# Substitutions in an antibody Fv modelled against a Flavobacteriales N-acetyltransferase

The target is an N-acetyltransferase from Flavobacteriales, or possibly one domain of it.

Target sequence: MEFVKTDDGKRGSVQLMDGTTEAGAMNYTWAGSDKIIIDHTHVNENYKGQGIGKQILENIIAWLRADNIKVMPLCPFAKAQFDKNADFRDVLM

The site combines a helical face (target N59, I60, A62, W63, A66, D67), strand residues (E2, F3, K5, D7, V14, W30) and adjoining loops. The binder is an antibody Fv, numbered sequentially along each chain.

Starting design: VH: QVQLKESGPGLVQPSQTLSLTCTVSGFSLRLDGVNWVRQATGRGLEWMGGVRRNGDTDYNSALKSRLTITRDTSKSQVFLKMHSLQSEDTATYYCARLVFSFRAPTYIMDAWGQGTTVTVSS VL: DIQMTQSPASLSASLGETVTIECRASEDIDDGLAWYQQKPGKSPQLLIYNADLLETGVPSRFSGSGSGTQYSLKINSLQSEDVASYFCQHSLNLPYTFGGGTKLELK

Backbone model:
């Protein structure tokens, strides 16, 4: 599977693709030049139970650390992941 | 299409200041960074420094005392200014897009300009 | 600074041959290695990043391998358009440093 990022300077999405099929995605909105809000998570029903959402979030966190970006996890899935995983919390707003 | 183009003087005298411009298109400087890399004729590549999407700059310590990198995001331009030129600064100067690849994950330089040749002669 | 040592400095090979270019880092770079191709008179072009990931549009006859301090670029079935200089670069931390290059020519 491959990660694909799209970003128009206002909103962005990080997708995990299985060939031409989307396994899942996280959407975010910029809240300034160094802050994002994760506002939506989608996991394809055929990929349920494979940890797709967590994989996407881990990949985003690597990006946020590298670029010194802070995040507010607005969507319930993302918020729950930060609540469960203390080692993700260094990128929290 | 992602493009970068370097511009500036081709010939400068020793001890003078080099000023180069990298004009970019197909991406926003607010989303991706730019590195400067130079290559002396028939020699290897040397990373000089760069500016990240957040405006932070990084410099090669060997050049840091005489090198300044700035940008104007509204004009899609990145600038290189290097003081006290010497003959060993004769090189082709490239700018390259610095982007975070989610595949890796890591930073890569996935697009390069055509380069501009600068000769330092007395 | 991490030093990158590249070998050989030059290489002559025939069409259809398989060639290998080596790159050694002075310390573990944790697969943070890129390969560039520079055709005569042109700027460098990214071929491979993170040791073994092909950049978009790069032919599958190119492959990267290695780990730790030792990395290789392999070109299977050499073609005339592969005449170029090849550079490795580490991307673990700053400063980025490059190998000295390998000039590949046809026999």
């Amino acid at each position: 599977m491959e990660f694909v990022k799209t970003d128009d300077g206002k909103r962005g999405s990080v997708q995990l693709m299985d060939g031409t099929t989307e396994a899942g995605a996280m959407n975010y909105t910029w809240a300034g030049s160094d802050k994002i809000i994760i506002d939506h998570t989608h996991v394809n029903e055929n990929y349920k139970g494979q940890g797709i959402g967590k994989q996407i979030l881990e990949n985003i966190i690597a990006w946020l650390r590298a670029d010194n970006i802070k995040v507010m996890p607005l969507c319930p899935f993302a918020k729950a992941q930060f609540d469960k995983n203390a080692d993700f919390r260094d990128v929290l707003m | 299409q992602v493009q970068l183009k370097e511009s500036g003087p081709g010939l400068v005298q020793p001890s003078q200041t080099l000023s180069l411009t990298c004009t970019v298109s197909g991406f926003s400087l607010r989303l991706d960074g730019v590195n400067w890399v130079r290559q002396a004729t028939g020699r290897g590549l040397e990373w000089m420094g760069g500016v990240r999407r957040n405006g932070d700059t990084d410099y090669n310590s060997a050049l840091k005392s005489r090198l300044t990198i700035t940008r104007d995001t509204s004009k899609s331009q990145v600038f290189l200014k290097m003081h006290s030129l010497q003959s060993e600064d004769t090189a082709t100067y490239y700018c390259a897009r610095l982007v975070f690849s989610f595949r890796a994950p890591t930073y890569i330089m996935d697009a390069w300009g055509q380069g501009t040749t600068v000769t330092v002669s007395s | 600074d991490i030093q990158m040592t590249q070998s050989p400095a030059s290489l002559s090979a025939s069409l259809g041959e398989t060639v290998t270019i080596e790159c050694r880092a002075s310390e573990d770079i944790d697969d943070g290695l890129a390969w560039y191709q520079q055709k005569p008179g042109k700027s460098p072009q990214l071929l491979i990043y993170n040791a073994d990931l092909l950049e978009t549009g790069v032919p599958s006859r190119f492959s990267g391998s290695g780990s730790g301090t030792q990395y290789s670029l392999k070109i299977n079935s050499l073609q005339s358009e592969d005449v170029a200089s090849y550079f490795c670069q580490h991307s673990l931390n700053l400063p980025y440093t490059f190998g000295g290059g390998t000039k590949l020519e046809l026999k």

All structures and outcomes described here are computed predictions, without experimental testing.

## Trial 1: heavy R103Y

Heavy R103, in CDR-H3, forms a salt bridge with target E2. Tyrosine here is predicted to be strongly deleterious. No reliable pose emerges, possibly because a bulky, rigid ring fits poorly beside the target strand.

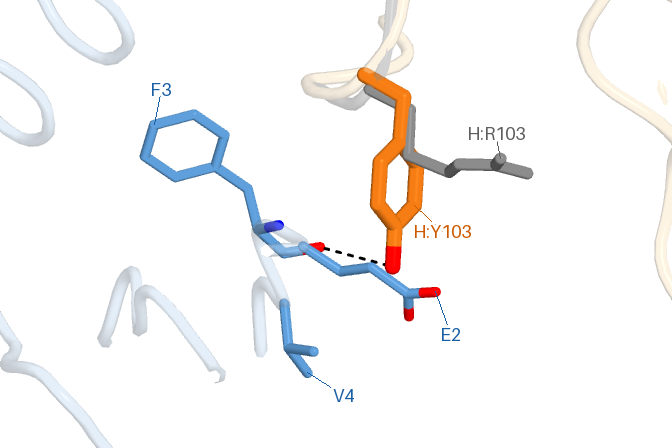
Heavy R103Y near target E2, F3 and V4, with the old side chain gray, the new one orange and target residues blue. Dashes in these pictures mark polar contacts in a single prediction; the description keeps to bonds found in a majority of the models.

## Trial 2: heavy F100I

Heavy F100, also in CDR-H3, rests against target A62, W63 and A66. With isoleucine, predicted binding is much weaker. The complex is not confidently placed; a branched side chain probably cannot cover this shallow helical patch as a flat ring does.

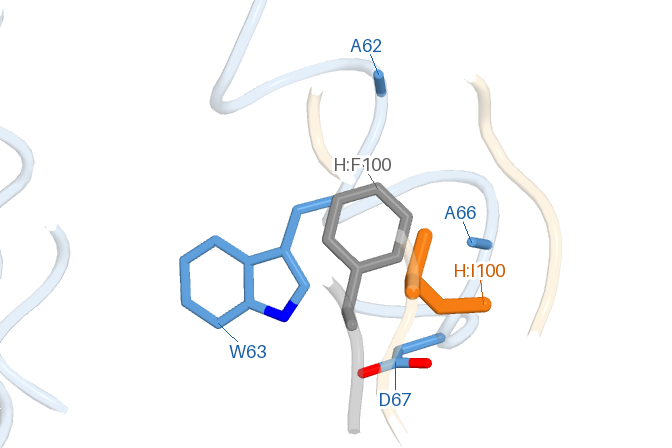
Heavy F100I with target A62, W63, A66 and D67.

## Trial 3: heavy F102Y

Heavy F102, in CDR-H3, sits among target F3, K5, V14, N59, I60 and W63, and its backbone hydrogen-bonds to N59. The substitution is predicted to be highly deleterious, leaving no dependable pose. The added hydroxyl may be hard to bury in this largely nonpolar pocket.

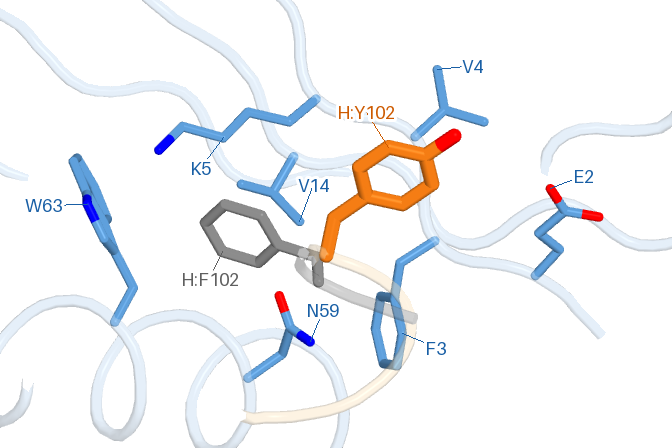
Heavy F102Y with target F3, K5, V14, N59 and W63.

## Trial 4: heavy F100S

Serine replaces the ring that covers target A62, W63 and A66. Predicted binding is far weaker, and the pose is uncertain. A small polar residue would leave this hydrophobic patch uncovered.

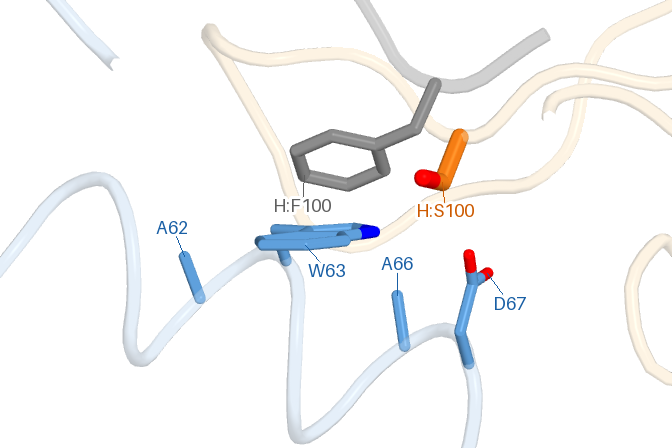
Heavy F100S with target A62, W63, A66 and D67.

## Trial 5: heavy F100M

Methionine offers a flexible, nonpolar replacement for the same ring on target A62, W63 and A66. It is predicted to be strongly deleterious. The lack of a credible pose suggests that hydrophobicity alone is insufficient here.

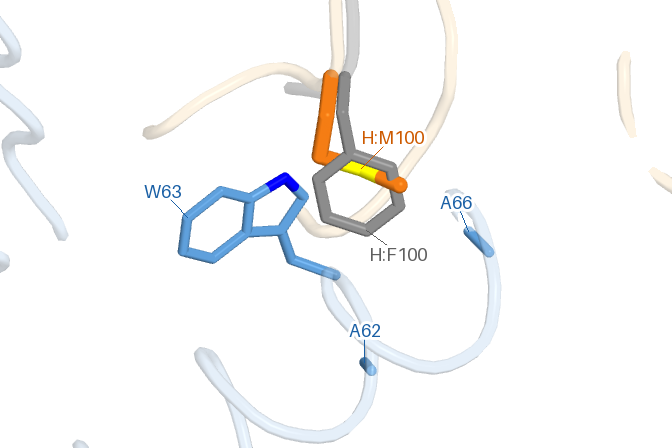
Heavy F100M with target A62, W63 and A66.

## Trial 6: heavy F100V

Valine takes the place of heavy F100 against target A62, W63 and A66. Predicted binding is much weaker, with no settled pose. Valine probably lacks the reach and breadth of the ring.

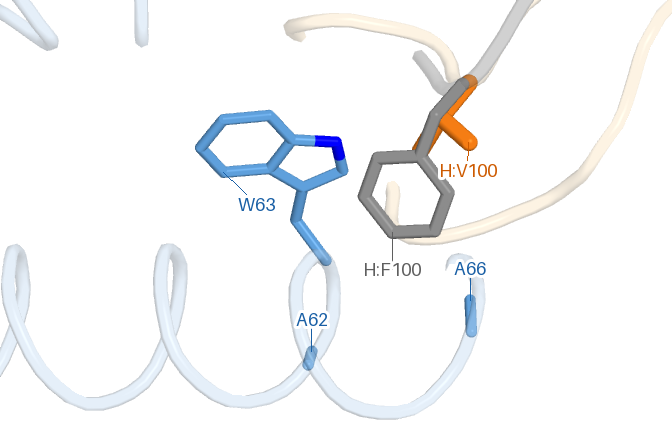
Heavy F100V laid onto the earlier design's pose, with target A62, W63 and A66.

## Trial 7: light D31K

Light D31, in CDR-L1, has no persistent target contact, and lysine reverses its charge. The substitution is predicted to be beneficial and enters the running best. Light K31 also makes no lasting contact, although heavy P105 now meets target A62. An indirect effect on CDR-H3 or on overall electrostatics is possible, but the contacts do not establish a cause.

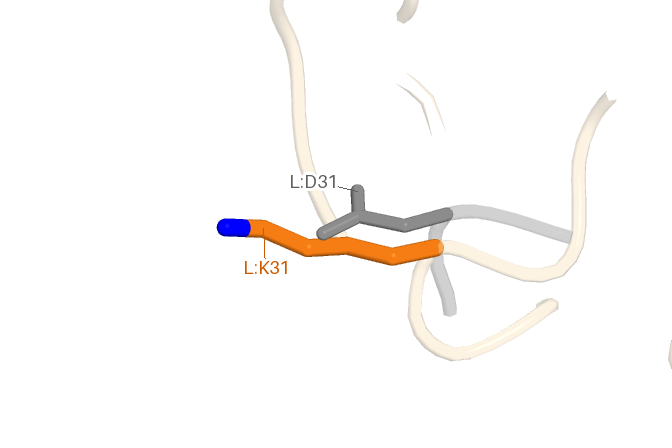
Light D31K, with no target residue close enough to be drawn.

## Trial 8: heavy R53H

In the running best, heavy R53 of CDR-H2 lies against target W30, D67 and I69, hydrogen-bonds to the S33 backbone and forms a salt bridge with D67. Histidine is predicted to be severely deleterious. No reliable pose results, plausibly because this shorter, mostly uncharged residue cannot bridge the same groups.

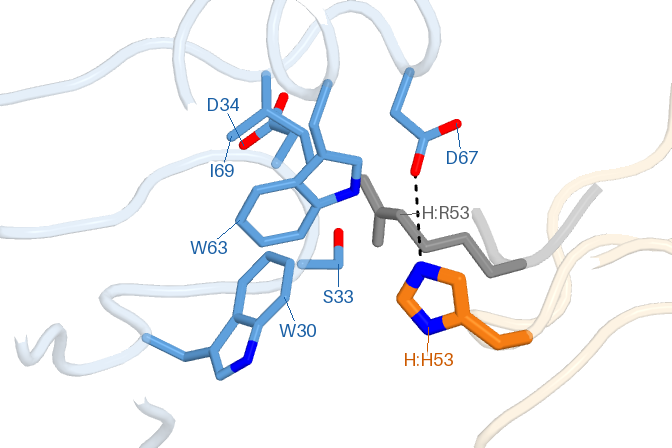
Heavy R53H with target W30, S33, D34, D67 and I69.

## Trial 9: heavy F102Y

This substitution recurs, now alongside light K31, with heavy F102 still enclosed by target F3, K5, V14, N59, I60 and W63. Predicted binding is far weaker than for the running best. The pose is again unresolved, consistent with a pocket that disfavors the hydroxyl.

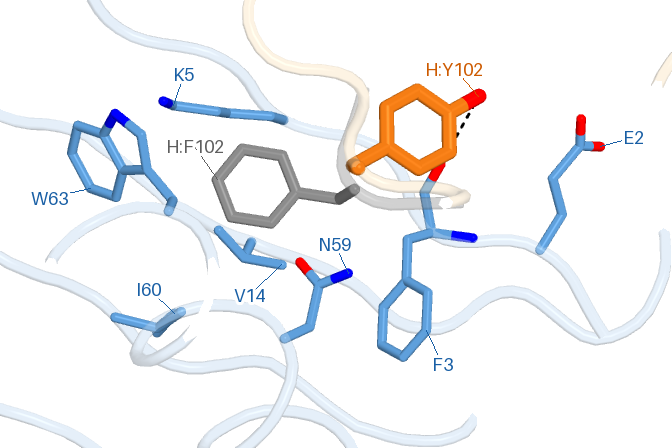
Heavy F102Y with target F3, K5, V14, N59, I60 and W63.

## Trial 10: heavy Y107E

Heavy Y107, in CDR-H3, contacts target A66 and hydrogen-bonds to its backbone and to D67. Glutamate is predicted to be strongly deleterious and yields no trustworthy pose. It removes the ring and its hydrogen-bond donor, and its charge probably repels target D67.

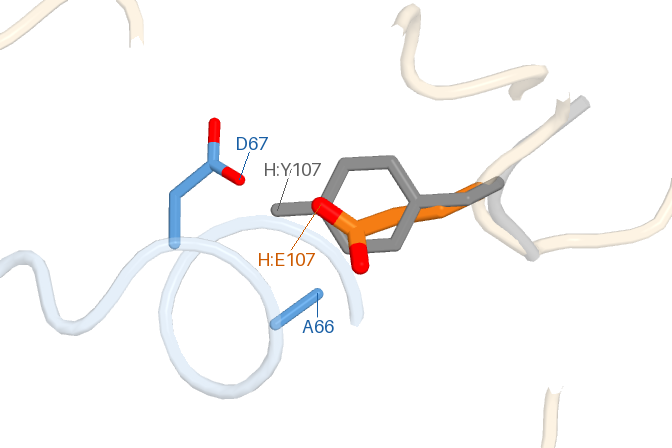
Heavy Y107E with target A66 and D67.

## Trial 11: heavy F100S

Serine is tried with light K31 present, again replacing the ring on target A62, W63 and A66. Predicted binding is much weaker, without a confident placement. The light-chain change apparently cannot offset the lost packing.

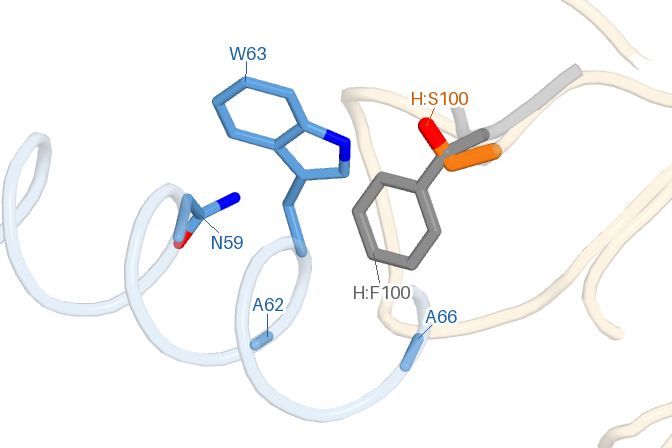
Heavy F100S laid onto the earlier design's pose, with target N59, A62, W63 and A66.

## Trial 12: heavy R103N

In the running best, heavy R103 only grazes target F3 and no longer pairs with E2. Asparagine is predicted to be highly beneficial and is carried forward. Heavy N103 nestles against target F3 and hydrogen-bonds to its backbone, while heavy R53 loses contact with target I69. A compact amide seems to suit this strand better than a long arginine or bulky tyrosine.

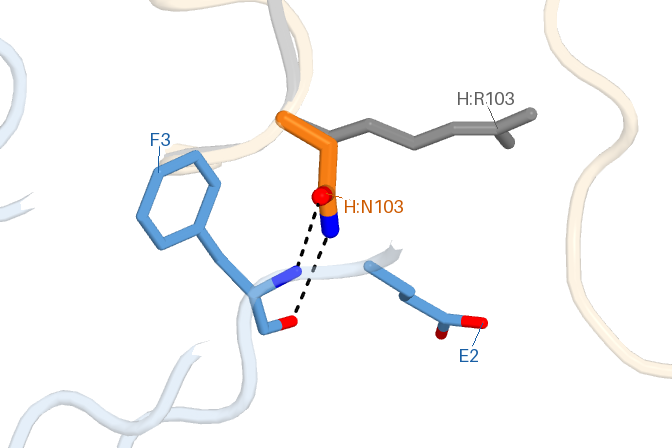
Heavy R103N with target E2 and F3.

## Trial 13: heavy P105L and light S91N

Heavy P105, in CDR-H3, touches target A62, whereas light S91, in CDR-L3, has no stable target contact. Predicted binding is stronger with the pair, and both join the running best. Heavy L105 lies against target N59, heavy R53 regains target I69, and light N91 makes no steady contact. Leucine's longer reach may help, but neither substitution is tested alone.

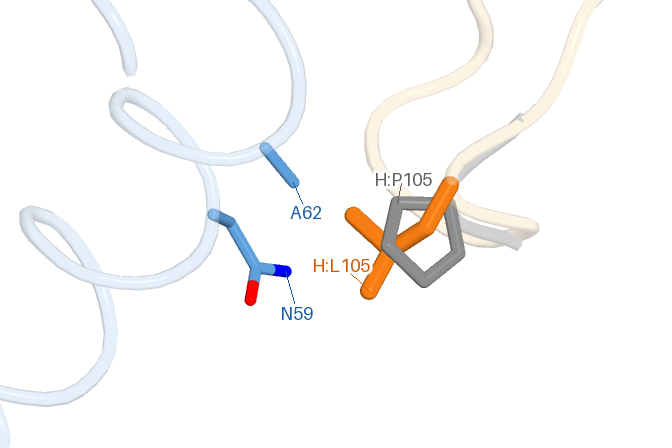
Heavy P105L with target N59 and A62.

## Trial 14: heavy L31Y and heavy R53Y

Heavy L31, in CDR-H1, contacts target D7, G9 and W30. Heavy R53 contacts target W30, D67 and I69 and bonds to the S33 backbone, with its salt bridge now to D34. Together the tyrosines are predicted to be strongly deleterious.

Heavy Y31 keeps target G9 and W30 and hydrogen-bonds to the G9 backbone, but loses D7. Heavy Y53 keeps target D67 and I69 and hydrogen-bonds to the D67 backbone, but loses W30, S33 and D34. The new bonds may not compensate for the lost salt bridge and packing, though the two effects cannot be separated.

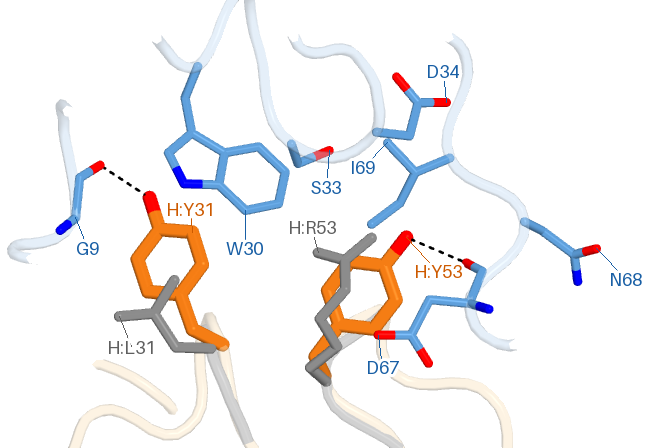
Heavy L31Y and R53Y with target G9, W30, S33, D34, D67 and I69.

## Trial 15: heavy R53G and heavy F100S

Glycine removes the side chain linking target W30, S33, D34, D67 and I69, while serine replaces the ring on target A62, W63 and A66. Predicted binding is far weaker, and no convincing pose remains. Heavy F100S alone was already very unfavorable, so the glycine's contribution is unknown.

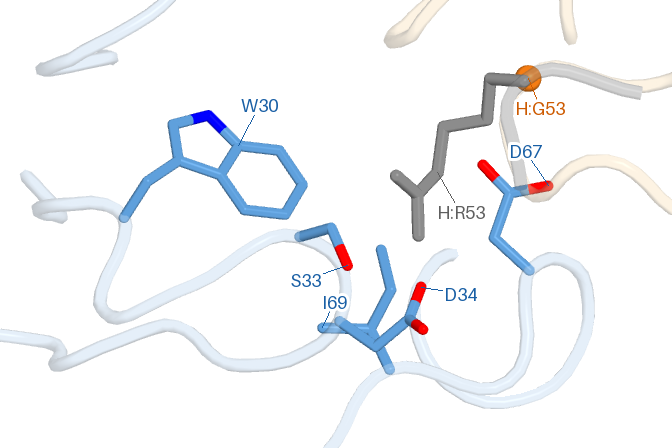
Heavy R53G laid onto the earlier design's pose, with target W30, S33, D34, D67 and I69.

## Trial 16: heavy F102L

Leucine replaces the ring lodged among target F3, K5, V14, N59, I60 and W63. The substitution is predicted to be roughly neutral, and the running best is unchanged. Heavy L102 retains target F3, K5, V14 and N59, including the backbone hydrogen bond, but loses I60 and W63. Nonpolar character may matter more here than aromaticity.

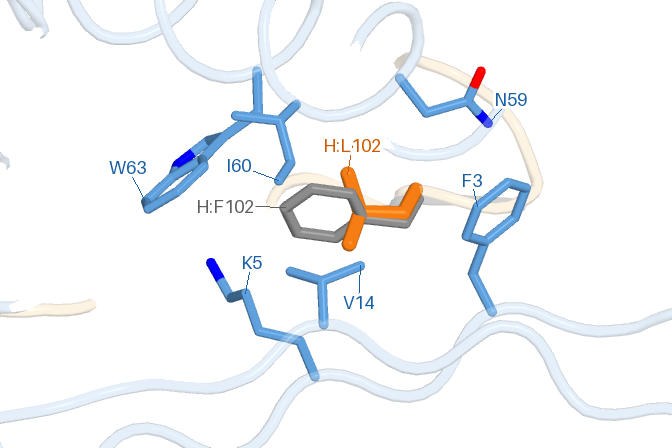
Heavy F102L with target F3, K5, V14, N59, I60 and W63.

## Final design

The overall best, from trial 13, carries heavy R103N and P105L with light D31K and S91N. Its interface is confidently modelled, and predicted binding is much stronger than at the start.

Final sequence: VH: QVQLKESGPGLVQPSQTLSLTCTVSGFSLRLDGVNWVRQATGRGLEWMGGVRRNGDTDYNSALKSRLTITRDTSKSQVFLKMHSLQSEDTATYYCARLVFSFNALTYIMDAWGQGTTVTVSS VL: DIQMTQSPASLSASLGETVTIECRASEDIDKGLAWYQQKPGKSPQLLIYNADLLETGVPSRFSGSGSGTQYSLKINSLQSEDVASYFCQHNLNLPYTFGGGTKLELK

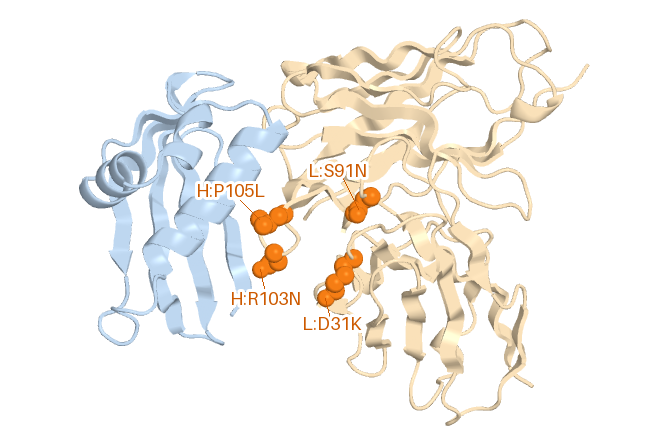
The final complex, with the target pale blue, the binder pale orange and side chains that differ from the start as orange spheres.

## What the target wants

The predictions favor an interface carried by the heavy chain, chiefly CDR-H3. They prefer phenylalanine at heavy 100 over the target helix, and phenylalanine or leucine at heavy 102 in the pocket between helix and strands. Heavy 103 favors a compact asparagine that bonds to the target F3 backbone. Tyrosine at heavy 107 suits target A66 and D67, and arginine at heavy 53 suits the acidic region beside target W30.

Leucines at heavy 31 and 105 add peripheral packing, although their individual value is untested. Lysine is favored at light 31 despite making no steady contact.

The predictions argue against aliphatic or small polar residues at heavy 100, tyrosine at heavy 102 or 103, glutamate at heavy 107, histidine at heavy 53, and paired tyrosines at heavy 31 and 53.